# A minibinder for a Wuchereria bancrofti glutaredoxin domain

The target is a glutaredoxin domain-containing protein from the filarial worm Wuchereria bancrofti.

Target sequence: MIQNHQVVLFSKTYCQYSIKLKHLIGKYNIRDKRVMELNLEPDMQLMQDYLKRRTGGIRTVPQLYVNGKFIGDYDTTERKERNGELARVFFRAGITPRRSQLVPHKRKC

Starting binder, 65 residues: SAEELMSGFYFELARATIEEIRAVYDKYAPLIAEADRDNFDFVYEYVLEQKREAEEEEEGEGENN

A model of the two together, with the target as the first chain:
């Protein structure tokens, strides 16, 4: 699972921080992304046990992985976005930011 | 359980129309623990916004071909 996609996000549909993290990474052009909604999976508990083993104790969502490496939960990933670290992680993976939507500001000097 | 309650709330919201969505909120509101209130309110507003955007796209995009 984690090794089969460039970007993997473990999520629950009703979780506000899962939703927020989806929107955060939506700033990037990610072609090979898999979002796993654990509350829709019949083996949710086994998947959360796997996450706990993989991270040394964290079974909660969201969890972001890039090329099999754990990047963080929402708080960690958001800090990495603010400090430019997330952009660097994605850039090494060949992932670039989307062009943000600009509100025209017409000024003439 | 809290997890089952929040998951069920989300799915009922997703299935509801814009006219029905407040009734779903009112149905679940007395059942939601205080610790989950922020998440509960966030999800309500999020799903409502998604439905409004979908409805505006249909109206603004014009006719079916």
């Amino acid at each position: 699972m984690i090794q089969n996609h460039q970007v993997v996000l473990f999520s629950k549909t009703y979780c506000q921080y899962s939703i927020k993290l989806k929107h955060l990474i939506g700033k990037y052009n990610i072609r090979d992304k898999r979002v796993m909604e654990l509350n829709l999976e019949p083996d949710m508990q086994l998947m959360q046990d796997y996450l706990k083993r993989r991270t040394g104790g964290i079974r909660t969502v969201p969890q972001l992985y890039v090329n099999g490496k754990f990047i963080g939960d929402y708080d960690t990933t958001e800090r990495k976005e603010r400090n430019g670290e997330l952009a660097r992680v994605f850039f090494r993976a060949g992932i670039t930011p989307r062009r943000s939507q600009l509100v025209p500001h017409k000024r003439k000097c | 359980s809290a997890e089952e309650l929040m998951s069920g709330f989300y799915f009922e919201l997703a299935r509801a129309t814009i006219e029905e969505i407040r009734a779903v909120y009112d149905k679940y509101a007395p059942l939601i623990a205080e610790a989950d209130r922020d998440n509960f309110d966030f999800v309500y507003e999020y799903v409502l916004e998604q439905k409004r955007e979908a409805e505006e796209e249909e109206e603004g995009e014009g006719e079916n071909n």

The target site comprises a loop from Lys12 to Cys15 and the helical residues Gln16, Ile19, Lys20, His23, Asn39, Leu40 and Met44. The binder meets it with helices 1 and 3. All structures and changes in binding described here come from computation, not experiment. Each round is compared with the parent sequence, the best design up to that point.

## Helices 1 and 3 and the residues between them

Round 1 puts valine in place of the binder's Met6, and predicted affinity is much lower. Met6 lies in helix 1 against target Tyr14, whereas the variant cannot be placed reliably on the target. A short, branched side chain may cover the ring less well than flexible methionine.

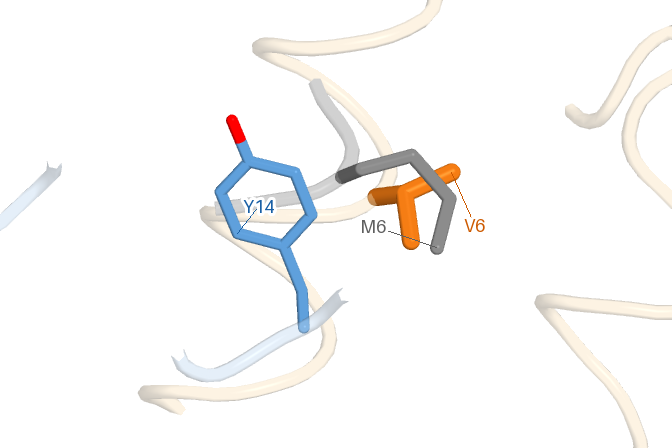
Valine in place of Met6 near target Tyr14, with the old side chain gray, the new one orange and the target blue. Here and below, any dashes link polar atoms that lie close in one sampled model; the text follows the consensus of the predictions, so the two can differ.

In round 2, isoleucine in place of the binder's Tyr46 is predicted to be very harmful. From helix 3, the tyrosine rests on target Ile19 and His23 and hydrogen-bonds to the histidine. Isoleucine has neither ring nor hydroxyl, and no dependable binding arrangement emerges.

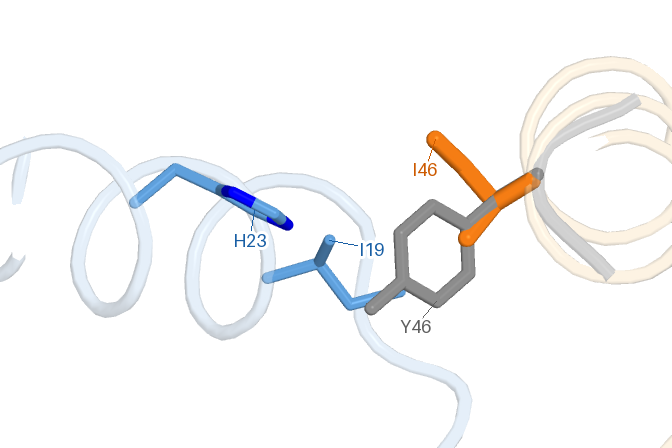
Isoleucine in place of Tyr46, overlaid on the earlier design's pose, with target Ile19 and His23.

Round 3 combines serine in place of the binder's Glu19 with valine in place of its Ile32, for a predicted gain. Neither position, in helix 2 and a loop respectively, touches the target consistently before or after. The contacts do not explain the gain, and neither swap can be credited alone. Both enter the parent sequence.

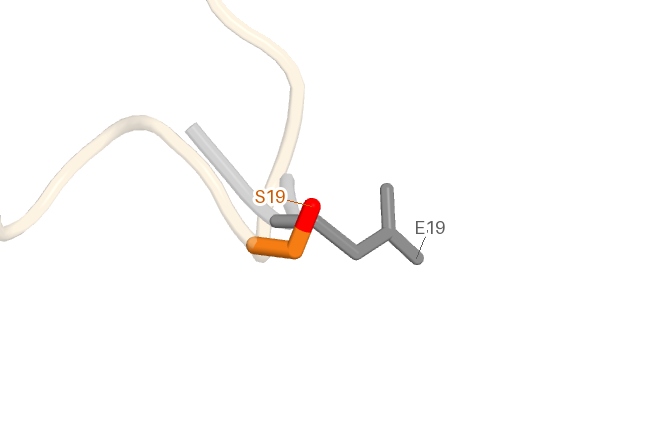
Serine in place of Glu19, with no target residue close enough to draw.

## The contacts around target Tyr14 and Ile19

With alanine in place of the binder's Met6, round 4 gives a large predicted loss. Alanine still touches target Tyr14, but binder Glu3 stops packing against target Lys12. Taken with the valine result, this suggests that position 6 needs a longer side chain to seat helix 1.

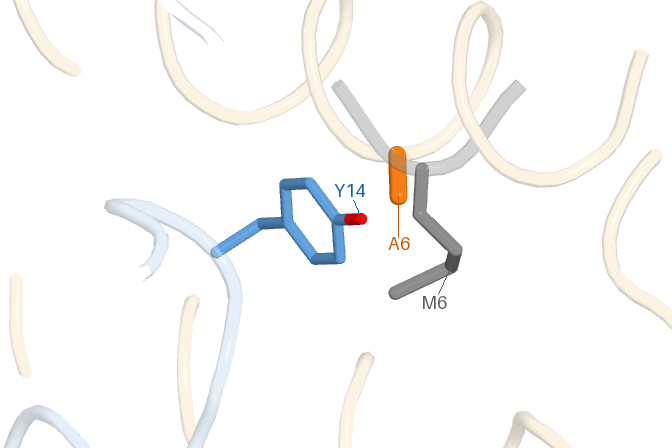
Alanine in place of Met6, beside target Tyr14.

Round 5 has histidine in place of the binder's Ser7 and serine in place of its Tyr46, and is predicted to bind worse. His7 keeps the original contact with target Tyr14 and hydrogen bond to target Asn39, and also packs against that asparagine. Ser46 reaches target Ile19 but not His23, while binder Glu3 loses its packing on target Lys12, Tyr14 and Met44. Either swap could be responsible.

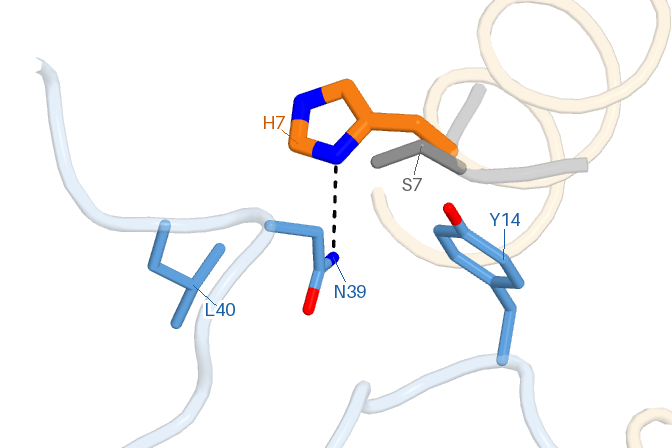
Histidine in place of Ser7, with target Tyr14, Asn39 and Leu40.

In round 6, phenylalanine in place of the binder's Tyr46 leaves predicted affinity far lower. The ring still lies on target Ile19 and His23, but the hydrogen bond is gone, and binder Glu3 no longer packs on target Lys12 or Tyr14. Since only a hydroxyl is removed, its bond to His23 probably helps position the whole binder.

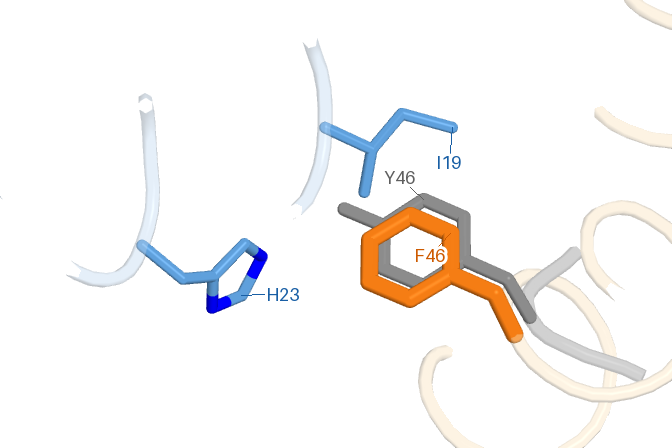
Phenylalanine in place of Tyr46, with target Ile19 and His23.

Round 7 introduces asparagine in place of the binder's Asp38 and methionine in place of its Phe42, and the pair is predicted to be strongly harmful. Both sit in helix 3. Residue 38 only grazes target Gln16 in either form, and Met42 retains phenylalanine's contacts with target Gln16, Ile19 and Lys20. The losses appear in helix 1, where Glu3 stops packing on target Lys12 and Met44, and Ser7 gives up its hydrogen bond to target Asn39.

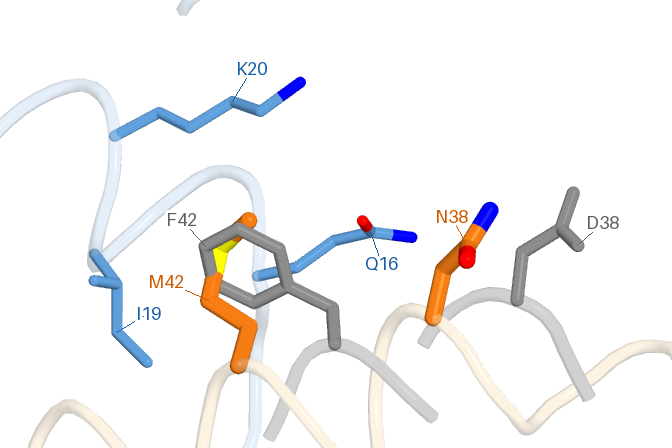
Methionine in place of Phe42 and asparagine in place of Asp38, with target Gln16, Ile19 and Lys20.

Round 8, with phenylalanine in place of the binder's Tyr10 and leucine in place of its Phe42, is predicted to bind much worse. In the parent sequence, Tyr10 lies against target Thr13 and Tyr14, and Phe42 spans target Gln16, Ile19 and Lys20. The variant's position on the target is uncertain, and the effects of removing a hydroxyl and a ring cannot be separated.

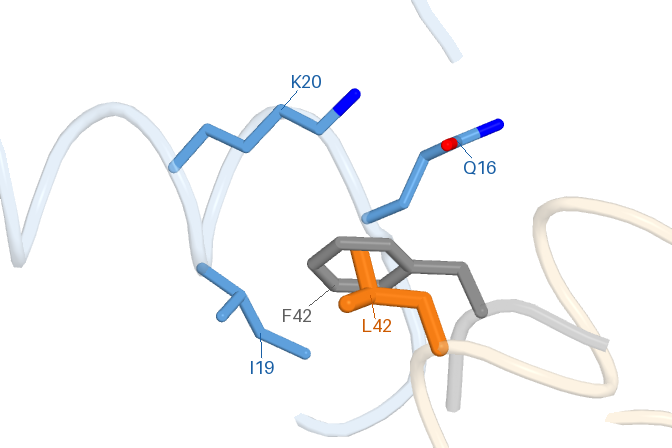
Leucine in place of Phe42, with target Gln16, Ile19 and Lys20.

Threonine in place of the binder's Ser7, in round 9, is predicted to be helpful. It preserves the hydrogen bond to target Asn39, although serine's packing on target Tyr14 disappears. No new contact accounts for the gain, but the added methyl group may restrict the hydroxyl to a useful orientation. Thr7 is carried forward.

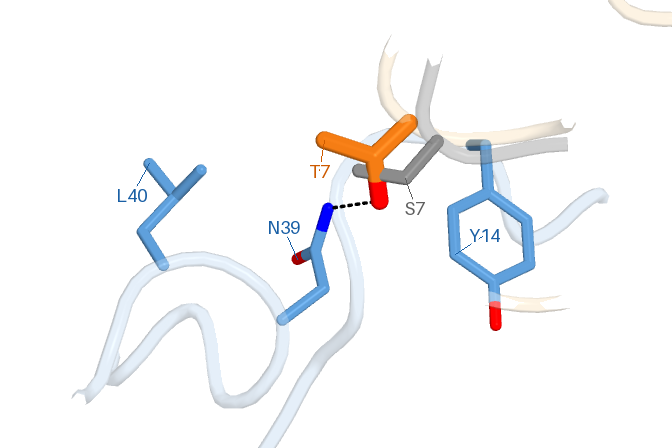
Threonine in place of Ser7, with target Tyr14, Asn39 and Leu40.

Round 10 tests methionine in place of the binder's Phe42 by itself, with a large predicted loss. Methionine touches target Gln16 and Ile19 but no longer Lys20. Binder Tyr10 loses contact with target Tyr14, and the hydrogen bond to target His23 passes from binder Tyr46 to Glu49. A broad, rigid ring at position 42 may hold its neighbors in register better than a flexible chain.

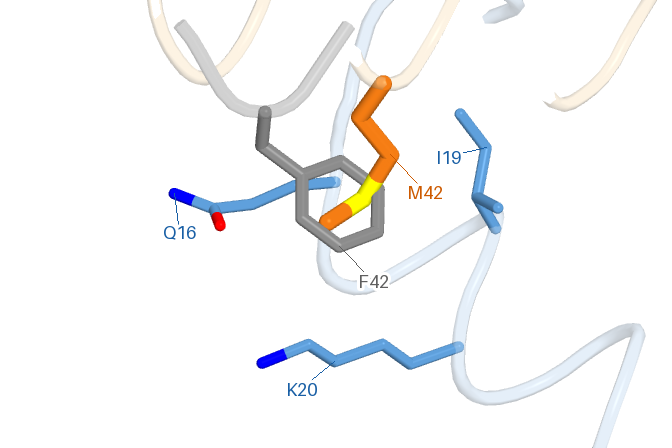
Methionine in place of Phe42, with target Gln16, Ile19 and Lys20.

## The ends of the interface and the binder's tail

Round 11 pairs proline in place of the binder's Glu3 with tryptophan in place of its Tyr46, and predicted affinity is lower. Glu3, early in helix 1, packs on target Lys12, Tyr14 and Met44, forming a salt bridge to the lysine and a hydrogen bond to the tyrosine. Uncharged proline merely brushes Tyr14. Trp46 keeps target Ile19 but loses His23, and binder Tyr10 parts from target Tyr14. Polar contacts vanish at both ends, so either swap may contribute.

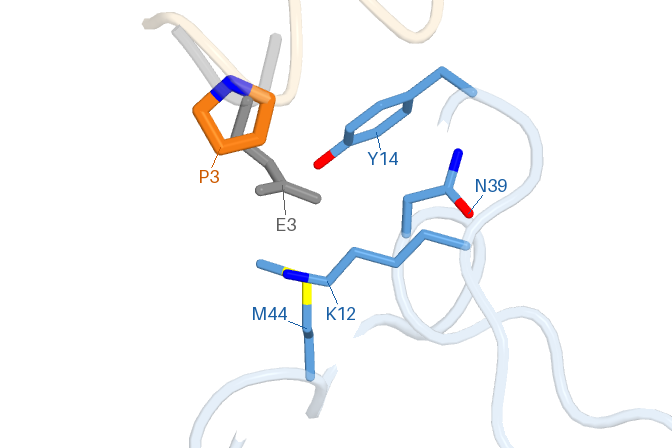
Proline in place of Glu3, with target Lys12, Tyr14, Asn39 and Met44.

In round 12, leucine in place of the binder's Thr7 and serine in place of the binder's Asn39 give a large predicted loss. Leucine cannot reproduce threonine's hydrogen bond to target Asn39. The binder's own Asn39, in helix 3, packs on target Gln16 and hydrogen-bonds to the backbone of target Tyr14 and Gln16, which shorter serine may be unable to do. No reliable model of the complex is available to distinguish these explanations.

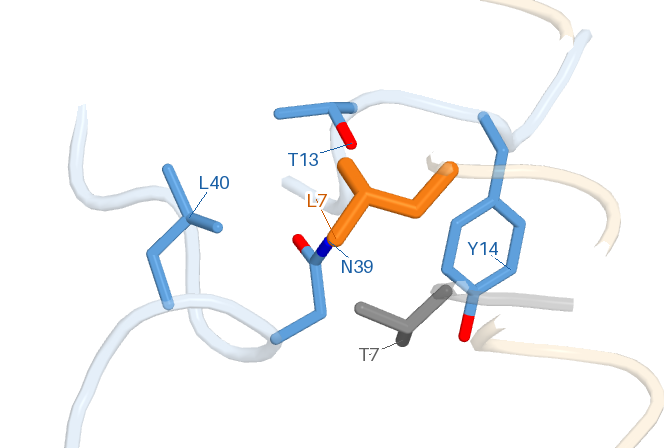
Leucine in place of Thr7, with target Thr13, Tyr14, Asn39 and Leu40.

Leucine in place of the binder's Gly60, in round 13, is predicted to be harmless, with essentially no change in binding. Neither residue makes lasting contact with the target from this far end of helix 3. The parent sequence keeps glycine.

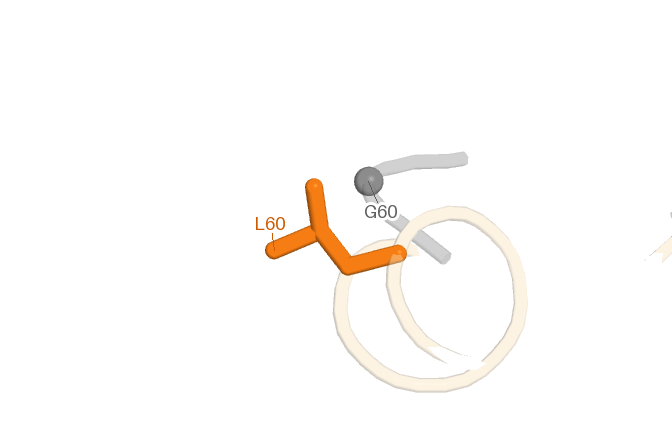
Leucine in place of Gly60, with no target residue near enough to show.

Round 14 places valine in place of the binder's Thr7 and leucine in place of its Val43, and is predicted to bind worse. Valine resembles threonine in shape but lacks the hydroxyl, and it trades the hydrogen bond to target Asn39 for packing on target Tyr14. Leu43 touches Tyr14 from helix 3, as Val43 does. Binder Glu3 also loses its salt bridge to target Lys12, and binder Phe11 its contact with target Leu40. The missing hydroxyl and the extra bulk are both plausible causes.

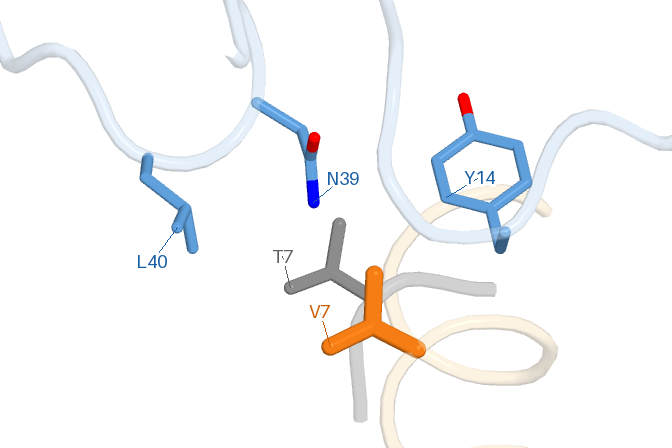
Valine in place of Thr7, with target Tyr14, Asn39 and Leu40.

For round 15, with alanine in place of the binder's Glu3 and methionine in place of its Tyr46, predicted affinity is much lower. The swaps remove the carboxylate that pairs with target Lys12 and the hydroxyl that bonds to target His23. The variant has no well-defined placement, and neither swap is isolated.

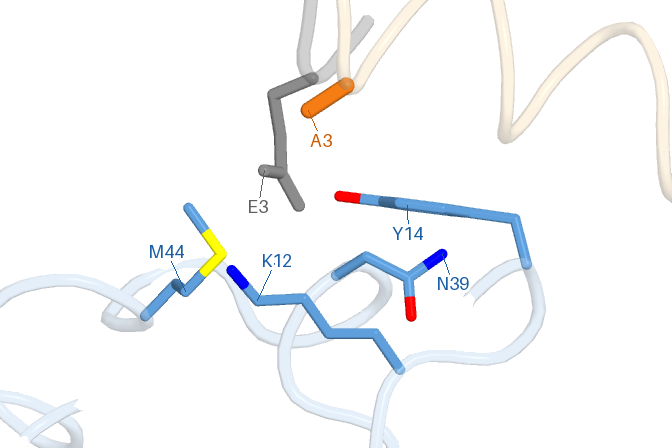
Alanine in place of Glu3, with target Lys12, Tyr14, Asn39 and Met44.

Round 16 brings tryptophan in place of the binder's Phe42 and lysine in place of its Glu49, and is predicted to bind better. Trp42 covers target Gln16, Ile19 and Lys20, as phenylalanine does, while binder Val43 loses contact with target Tyr14. Residue 49, further along helix 3, has no persistent target contact with either charge. The larger ring may fit this patch more fully, but the charge reversal could also contribute. Both swaps are kept.

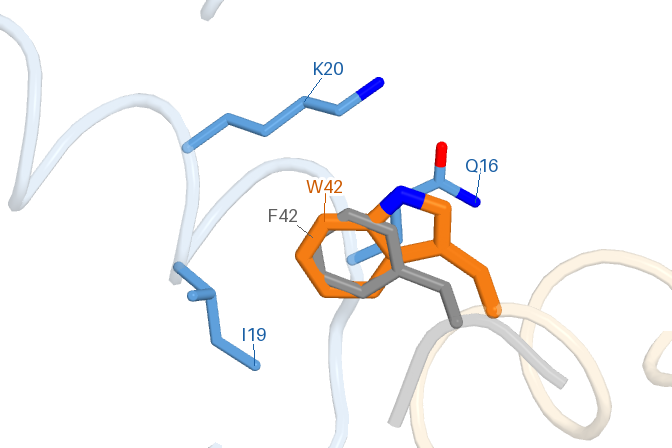
Tryptophan in place of Phe42, with target Gln16, Ile19 and Lys20.

## The whole interface

The round 16 design is the best overall, carrying Thr7, Ser19, Val32, Trp42 and Lys49. It is predicted to bind far better than the starting binder, and its interface is modelled with confidence.

Final binder: SAEELMTGFYFELARATISEIRAVYDKYAPLVAEADRDNFDWVYEYVLKQKREAEEEEEGEGENN

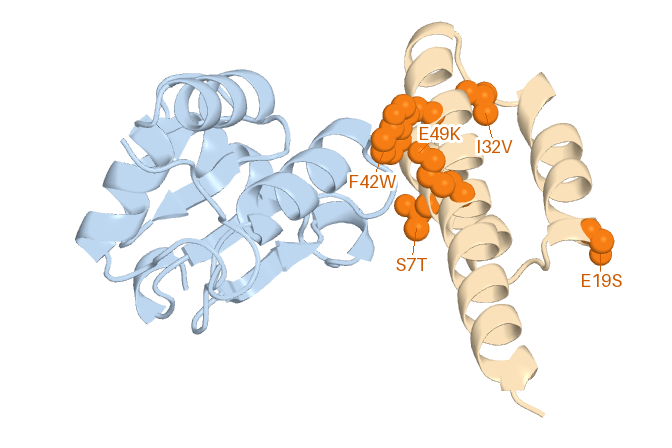
The final complex, with the target pale blue, the binder pale orange and the side chains that differ from the start as orange spheres.

On binder helix 1, the predictions favor long, nonpolar Met6 against target Tyr14 and a small hydroxyl side chain at position 7, preferably threonine, for target Asn39. Acidic Glu3 pairs with target Lys12, though it is only ever replaced alongside another swap. Aromatic Tyr10 and Phe11 cover the target loop and Leu40, respectively, but neither is tested alone.

On binder helix 3, the predictions favor an aromatic ring at position 42 across target Gln16, Ile19 and Lys20, and tyrosine at position 46 to bond with target His23. The amide of binder Asn39 engages the target backbone, although its individual contribution is unresolved. The changes they most clearly advise against are shortening Met6, replacing the ring at position 42 with a flexible chain, and removing the hydroxyl of Tyr46.